# Nanobody substitutions against a DUF433 domain-containing protein

The target is a DUF433 domain-containing protein from a Chloroflexota bacterium.

Target sequence: MATSKTKLHDERLIAEHVEPKDFRAGGRADARTSGGVPIWALIGHLRVVEGGVDEVASAYDLPREEVEAALAYYRRNKAYIDARLLLNSD

Starting nanobody, numbered sequentially along the chain: QVQLQESGGGLVQAGGSLRLSCAASGTTLRIKGGGWYRQAPGKEREFVAAINSRDGTMYADSVKGRFTISRDNAKNTVYLQMNSLKPEDTAVYYCAVELDTGIDIFPDLYWGQGTQVTVSS

Here is the predicted structure of the unmutated complex.
């Protein structure tokens, strides 16, 4: 389980790097980092690379912190992001 | 202008069944896939079920074996069959769909306005 210190760190990353979406524009399922990449896309890429956050950040030309924010957001919204990945997997 | 129309909600006794429908109108765009989410009073919206363009599915643990998501391409509609309903299933149910724009590599979902499902004990 995440500690209180980890939860505070995750909340800071989300506040700094994740742009909320209007409900009619996808809401939590389609949230994006400030660099414009959907959280679900970053999480999907993280699942298939061995180089982790640094490799994904390089691939999308994003600061490392935005990919870390995607992970923080995913931890709080797992079902939304997993379902959104399912929709994209055809 | 794209509009999603949810229907099939209502009041039902525990153990009963309902079928929710979500149809896209105001567009020639096809539904690639969709999902259902629900929100009970005082709770956050939660995932219920999703289906993609190849009929792959995902369900929340609380509904597995009782709910079935499906889609009908000819009618441009996504369905949720809800069986063995429990009072805990009482919520507003929202549909969300991905439309095939053919252009956007990161398309946003479109959300319905919600339909009330009330399961009495």
């Amino acid at each position: 389980m995440a500690t209180s210190k980890t939860k505070l760190h995750d909340e800071r990353l989300i506040a700094e790097h994740v742009e909320p979406k209007d409900f009619r524009a996808g809401g939590r399922a389609d949230a994006r980092t400030s660099g414009g990449v959907p959280i679900w896309a970053l999480i999907g890429h993280l699942r298939v690379v061995e180089g982790g956050v640094d490799e994904v950040a390089s691939a999308y030309d994003l600061p490392r912190e935005e990919v870390e924010a995607a992970l923080a957001y995913y931890r709080r919204n797992k079902a939304y992001i997993d379902a959104r990945l399912l929709l994209n997997s055809d | 202008q794209v509009q999603l129309q949810e229907s099939g909600g209502g009041l039902v006794q525990a153990g009963g069944s309902l079928r929710l429908s979500c149809a896209a109108s105001g567009t020639t765009l096809r539904i690639k896939g969709g999902g259902w989410y629900r929100q009970a009073p005082g709770k956050e919206r939660e995932f219920v079920a999703a289906i993609n363009s190849r009929d792959g599915t995902m369900y929340a643990d609380s509904v597995k074996g009782r709910f079935t998501i499906s889609r009908d391409n000819a009618k441009n509609t996504v369905y949720l069959q809800m069986n063995s309903l429990k009072p805990e299933d009482t919520a507003v149910y929202y549909c969300a769909v991905e439309l095939d724009t053919g252009i956007d590599i990161f398309p946003d979902l479109y959300w319905g306005q919600g339909t009330q499902v009330t399961v009495s004990s």

All structures and outcomes here come from computation, and none from experiment.

## Candidate 1

Would p.Leu109Met, in the binder's CDR3, be considered an affinity-maturing change?

Result: No, it erodes predicted affinity. Like leucine, methionine packs against target Asp30, Arg84 and Leu87 and makes a backbone hydrogen bond to Asp30. Elsewhere, binder Ser53 loses its hydrogen bond to target Asp90. Leucine's branched shape may fit better than a flexible chain, and the starting design remains the current lead.

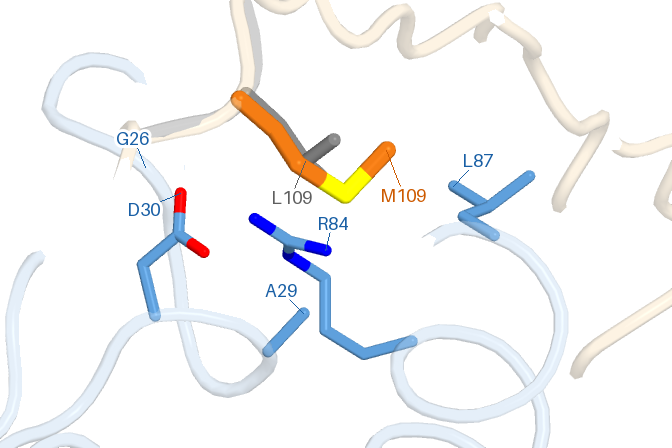
p.Leu109Met near target Asp30, Arg84 and Leu87, with the old side chain gray, the new one orange and target residues blue. Dashes in these pictures mark polar contacts in a single prediction; a bond that most other predictions lack is treated as absent in the text.

## Candidate 2

Does p.Leu109Phe improve complementarity with the target?

Result: No, modelled binding worsens sharply. The complex cannot be placed reliably, so there are no new contacts to inspect. A rigid ring may be a poor match for the space leucine occupies.

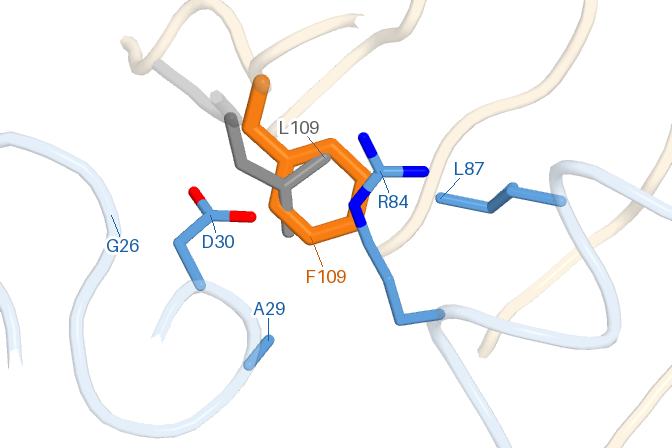
p.Leu109Phe beside target Asp30, Arg84 and Leu87.

## Candidate 3

Any binding penalty from p.Gly56Ile in CDR2?

Result: None; it is a predicted bonus. Glycine only grazes target Leu86, whereas isoleucine packs against it. This hydrophobic pairing apparently outweighs several losses: binder Asn52 gives up its hydrogen bond to the target Leu86 backbone and its packing on Leu87, and binder Ser53 releases target Asp90. This candidate becomes the current lead.

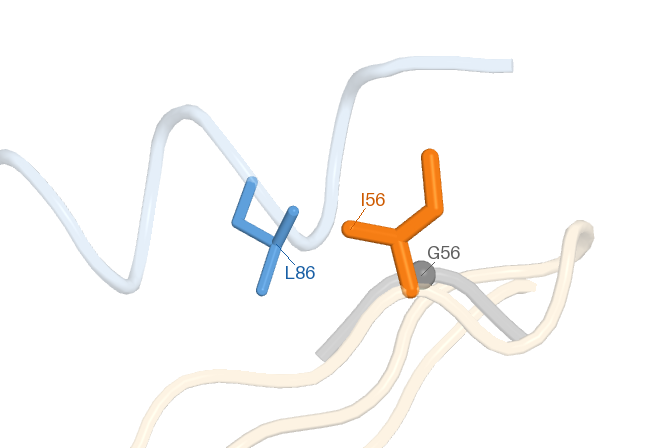
p.Gly56Ile beside target Leu86.

## Candidate 4

What happens to binding in the CDR3 variant p.Asp108Gly?

Result: It is predicted to go down. Aspartate forms a salt bridge with target Arg32 and packs against target Asp30, despite their like charges. Glycine keeps neither interaction and only skims Asp30 and Arg84. New packing elsewhere, of binder Arg45 on target Ala25 and binder Glu98 on target Asn88, does not seem to compensate.

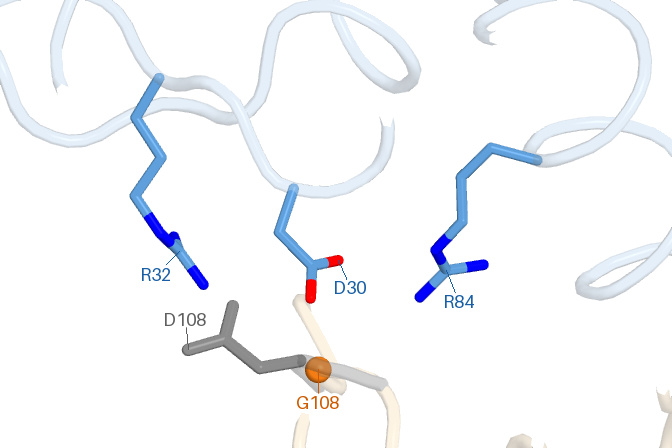
p.Asp108Gly with target Asp30, Arg32 and Arg84.

## Candidate 5

Would p.Leu109Phe mature affinity now that the binder carries Ile56?

Result: No, predicted affinity erodes severely. Once more, a trustworthy model of the complex fails to emerge. The added packing in CDR2 does not make the ring acceptable in CDR3.

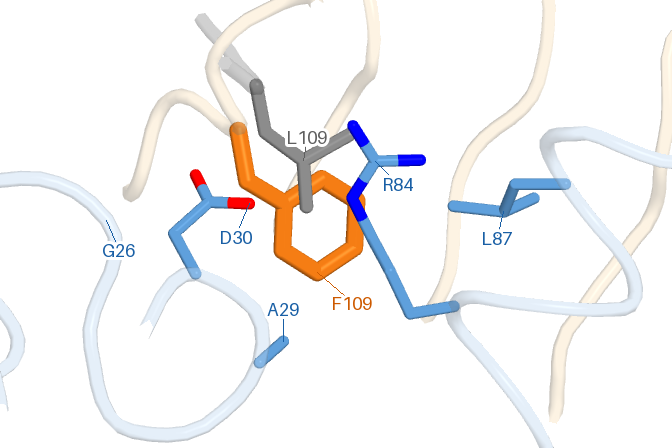
p.Leu109Phe near target Ala29, Asp30, Arg84 and Leu87.

## Candidate 6

Does p.Gly33Leu in CDR1 improve the fit to the target?

Result: No, computed binding is far worse. Glycine lies at the edge of contact with target Leu87, and leucine yields no dependable binding arrangement. There may be no room for a side chain, or the loop may need glycine's backbone freedom.

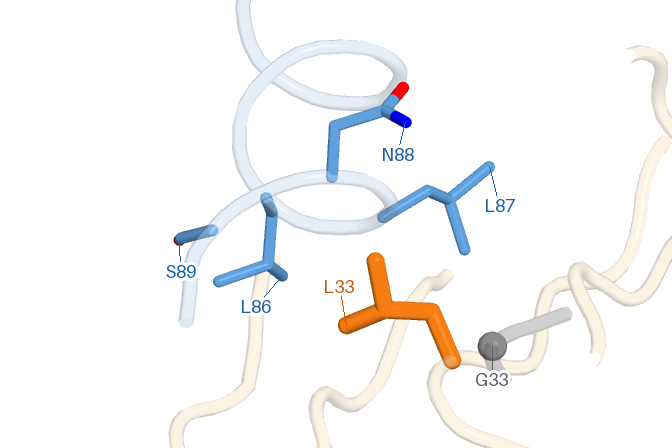
p.Gly33Leu alongside target Leu86, Leu87, Asn88 and Ser89.

## Candidate 7

Any binding penalty from p.Gly34Ala, also in CDR1?

Result: None; the prediction shows a bonus. Alanine, like glycine, hardly reaches target Leu87, so the gain appears indirect. Binder Lys32 now packs on target Asn88, binder Met58 packs on target Leu86, and binder Ser53 regains its hydrogen bond to target Asp90. The methyl group may steady the local backbone. The current lead now carries Ala34 and Ile56.

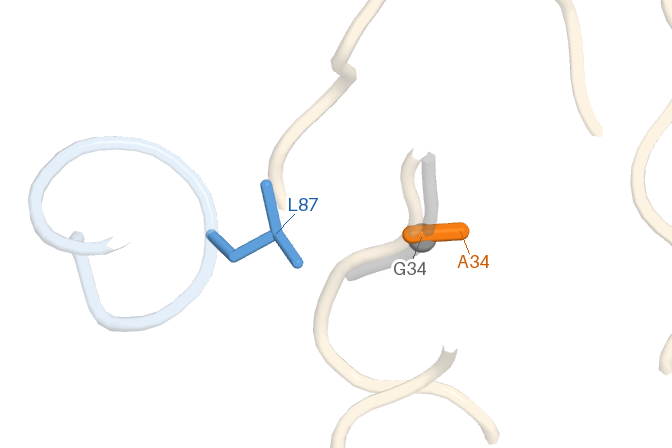
p.Gly34Ala next to target Leu87.

## Candidate 8

What happens to binding in the p.Leu109Tyr variant?

Result: It is expected to fall steeply. As with phenylalanine, the complex cannot be modelled with confidence. Both aromatics seem ill suited to leucine's place among target Asp30, Arg84 and Leu87.

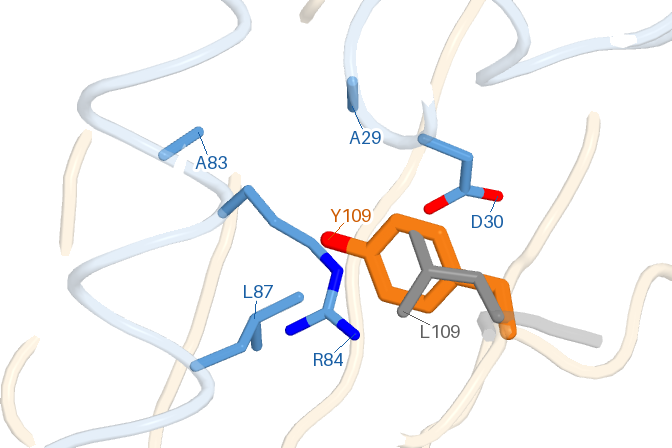
p.Leu109Tyr with target Asp30, Ala83, Arg84 and Leu87.

## Candidate 9

Would p.Asp108Thr count as an affinity-maturing change?

Result: No, predicted affinity stays about flat, and the current lead stands. Threonine loses the salt bridge to target Arg32, but keeps the packing on target Asp30 without bringing a like charge to it. Those effects may cancel. Since glycine fares worse, retaining a side chain against Asp30 seems to matter more than retaining the charge.

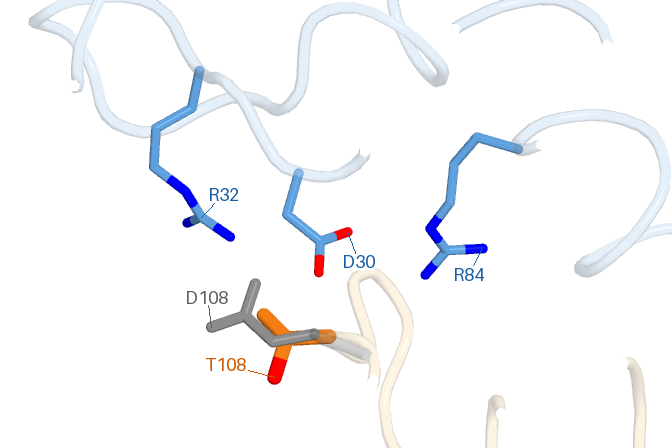
p.Asp108Thr near target Asp30, Arg32 and Arg84.

## Candidate 10

Does p.Glu98Leu in CDR3 improve complementarity at the interface?

Result: No, modelled binding is essentially unchanged. Leucine trades glutamate's salt bridge with target Arg84 for packing on Leu87, and still contacts Asn88. Binder Met58 also comes away from target Leu86. Hydrophobic contact apparently can stand in for the charge pair, but Glu98 stays in the current lead.

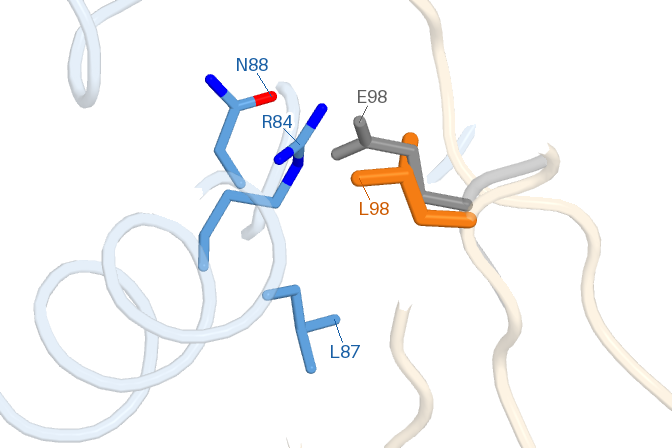
p.Glu98Leu with target Arg84, Leu87 and Asn88.

## Candidate 11

Any binding penalty from p.Leu109Met alongside Ala34 and Ile56?

Result: Yes, a predicted penalty. Methionine keeps the backbone hydrogen bond to target Asp30 and the packing on Arg84 and Leu87, but neither it nor binder Asp108 now packs on Asp30. Binder Lys32 also stops packing on target Asn88. Similar size and hydrophobicity again seem insufficient to replace leucine.

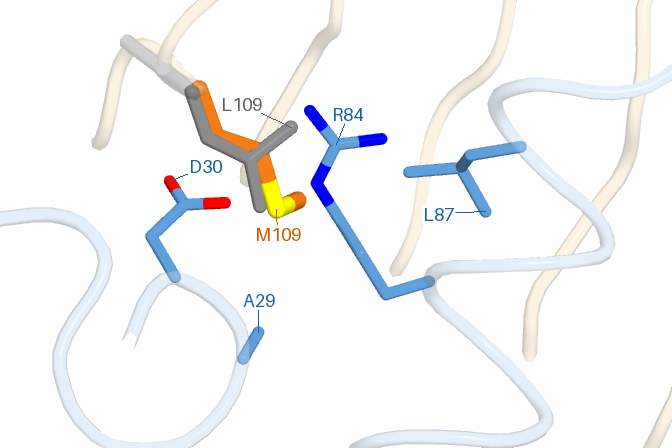
p.Leu109Met beside target Ala29, Asp30, Arg84 and Leu87.

## Candidate 12

What happens to binding in the CDR2 variant p.Ser53Ile?

Result: It likely stays put, according to the prediction. Isoleucine cannot make serine's hydrogen bond to target Asp90 and only brushes Ser89 and Asp90. Binder Lys32, however, gains a salt bridge to Asp90, which may offset the loss. The current lead keeps serine.

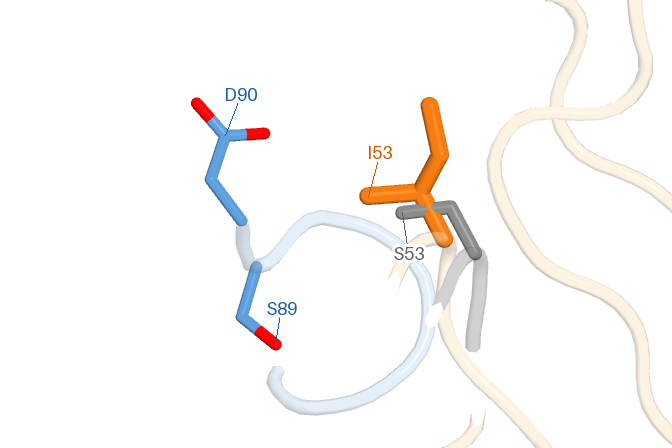
p.Ser53Ile near target Ser89 and Asp90.

## Candidate 13

Would p.Leu109Arg be considered affinity-maturing?

Result: No, computed affinity erodes heavily, and no credible complex is obtained. Arginine could in principle pair with target Asp30, but it would also put a long, positively charged chain near target Arg84 and hydrophobic Leu87. That is plausibly a poor exchange for leucine's compact packing.

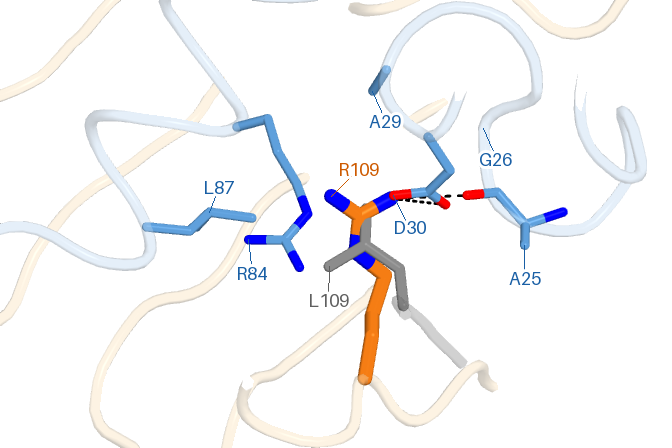
p.Leu109Arg with target Gly26, Asp30, Arg84 and Leu87.

## Candidate 14

Does p.Lys32Tyr in the binder's CDR1 improve complementarity?

Result: No, predicted binding worsens greatly. Lysine both packs on target Asn88 and hydrogen-bonds to its backbone, while tyrosine keeps only the packing. Binder Ser53 also loses its bond to target Asp90. Packing alone appears unable to replace lysine's polar contact.

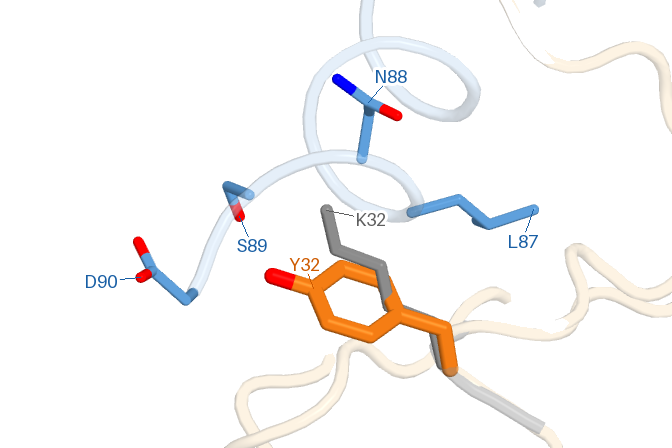
p.Lys32Tyr alongside target Leu87, Asn88, Ser89 and Asp90.

## Candidate 15

Any binding penalty from p.Lys32Ser?

Result: Yes, a large one in the model. Serine loses both contacts with target Asn88 and makes only glancing contact with Leu87. Both replacements at this position forfeit the hydrogen bond, suggesting that lysine's long reach and charged tip suit this end of the target chain.

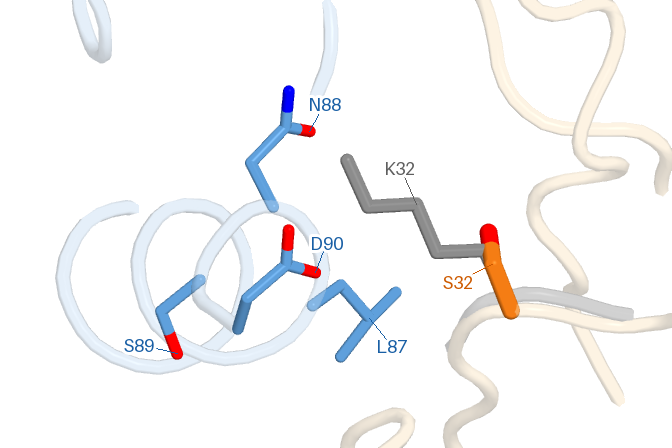
p.Lys32Ser near target Leu87, Asn88, Ser89 and Asp90.

## Candidate 16

What happens to binding in the CDR2 variant p.Arg54Trp?

Result: It is expected to go down. Like arginine, tryptophan packs on target Asp90 and hydrogen-bonds to its backbone. Binder Lys32 even gains a salt bridge to Asp90, and binder Glu46 a backbone hydrogen bond to target Tyr80. The contacts do not explain the decline, though removing a positive charge near an acidic residue might contribute.

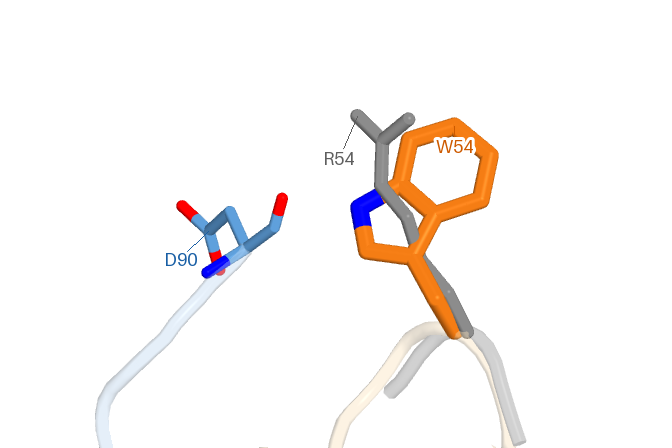
p.Arg54Trp beside target Asp90.

## Candidate 17

Would p.Gly33Ala be considered an affinity-maturing change?

Result: No, it erodes predicted affinity severely. Alanine packs on target Leu87 where glycine scarcely reaches it, and binder Glu46 gains a backbone hydrogen bond to target Tyr80. Yet binder Lys32 and Glu98 both lose their hold on target Asn88. Taken with the leucine result, this suggests that even a small side chain here disturbs the neighboring contacts.

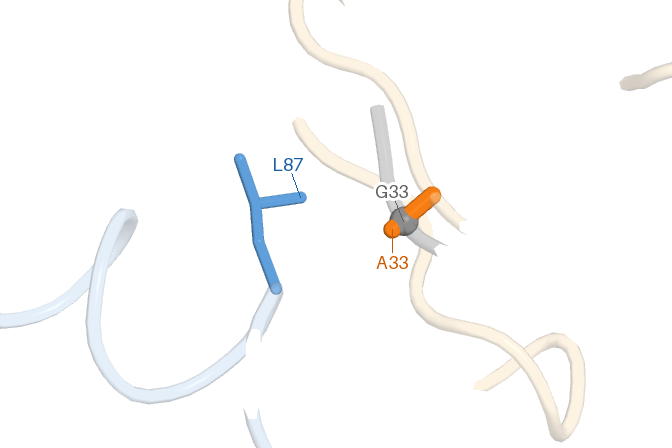
p.Gly33Ala next to target Leu87.

## Candidate 18

Does p.Asn52Arg in CDR2 improve the fit at the interface?

Result: No, modelled binding is much worse. Asparagine packs on target Leu86 and hydrogen-bonds to Ser89, whereas the arginine variant has no reliable docked position. The site may need a short polar side chain, even with acidic target Asp90 nearby.

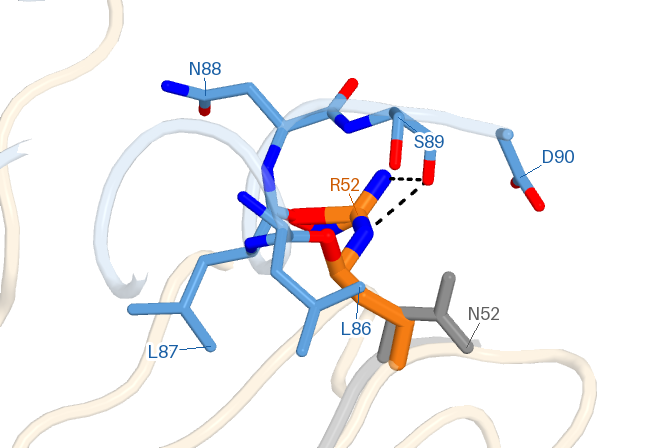
p.Asn52Arg with target Leu86, Leu87, Ser89 and Asp90.

## Candidate 19

Any binding penalty from p.Leu109Gly?

Result: Yes, a heavy predicted penalty, with the bound structure left uncertain. Glycine could still offer a backbone hydrogen bond to target Asp30, but has no side chain to pack with. Emptying this site seems as disruptive as filling it with the wrong shape.

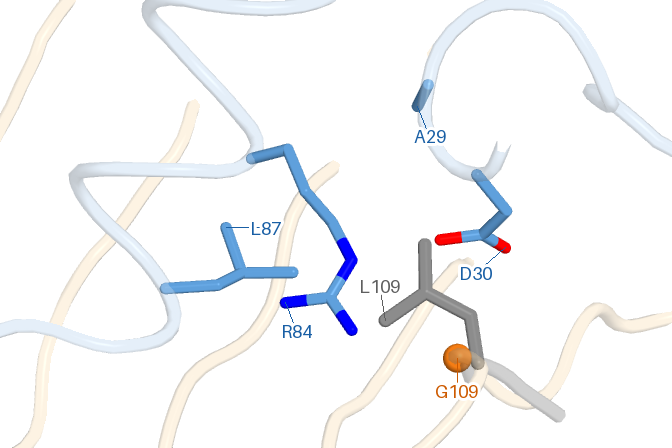
p.Leu109Gly near target Ala29, Asp30, Arg84 and Leu87.

## What does this target want from a binder?

The best design overall is candidate 7, p.Gly34Ala/p.Gly56Ile. It is predicted to bind far better than the starting nanobody, and its modelled interface is moderately confident.

Final sequence: QVQLQESGGGLVQAGGSLRLSCAASGTTLRIKGAGWYRQAPGKEREFVAAINSRDITMYADSVKGRFTISRDNAKNTVYLQMNSLKPEDTAVYYCAVELDTGIDIFPDLYWGQGTQVTVSS

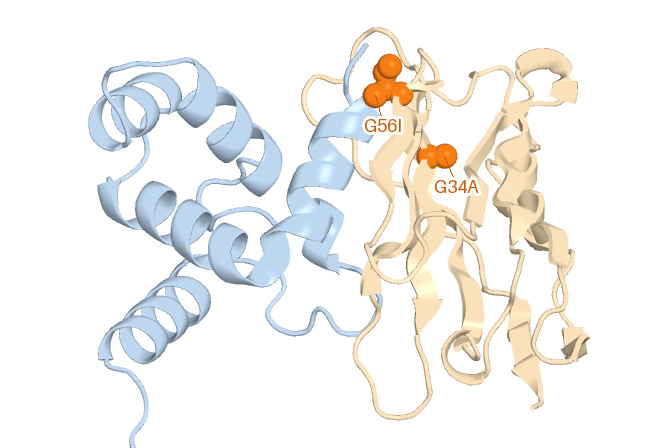
The final complex, with the target pale blue, the binder pale orange and the side chains that differ from the start as orange spheres.

The predictions favor hydrophobic cover for the target helix bearing Ala83, Arg84, Leu86 and Leu87. Binder Ile56 and Met58 meet target Leu86, while binder Leu109 lies against target Asp30, Arg84 and Leu87 and outperforms every replacement tried. In CDR1, the preference is for alanine at 34 but glycine at 33.

At the target's Asn88 to Asp90 tail, the models favor polar partners: the binder's long Lys32, short Asn52 and positive Arg54. Binder positions 53, 98 and 108 are more forgiving, accepting isoleucine, leucine and threonine respectively, though without gain.

Other contacts go untested. Binder Phe106 packs on target Val37, Pro38, Trp40 and Ala41. In the framework, Tyr37 and Phe47 cover target Ala79, Tyr80 and Ala83, and Glu44 forms a salt bridge with target Arg28.

The predictions argue against replacing binder Leu109 or Lys32, adding a side chain at 33, removing the one at 108, or installing arginine at 52 or tryptophan at 54. They favor added packing that leaves the hold on target Asp30 and Asn88 intact.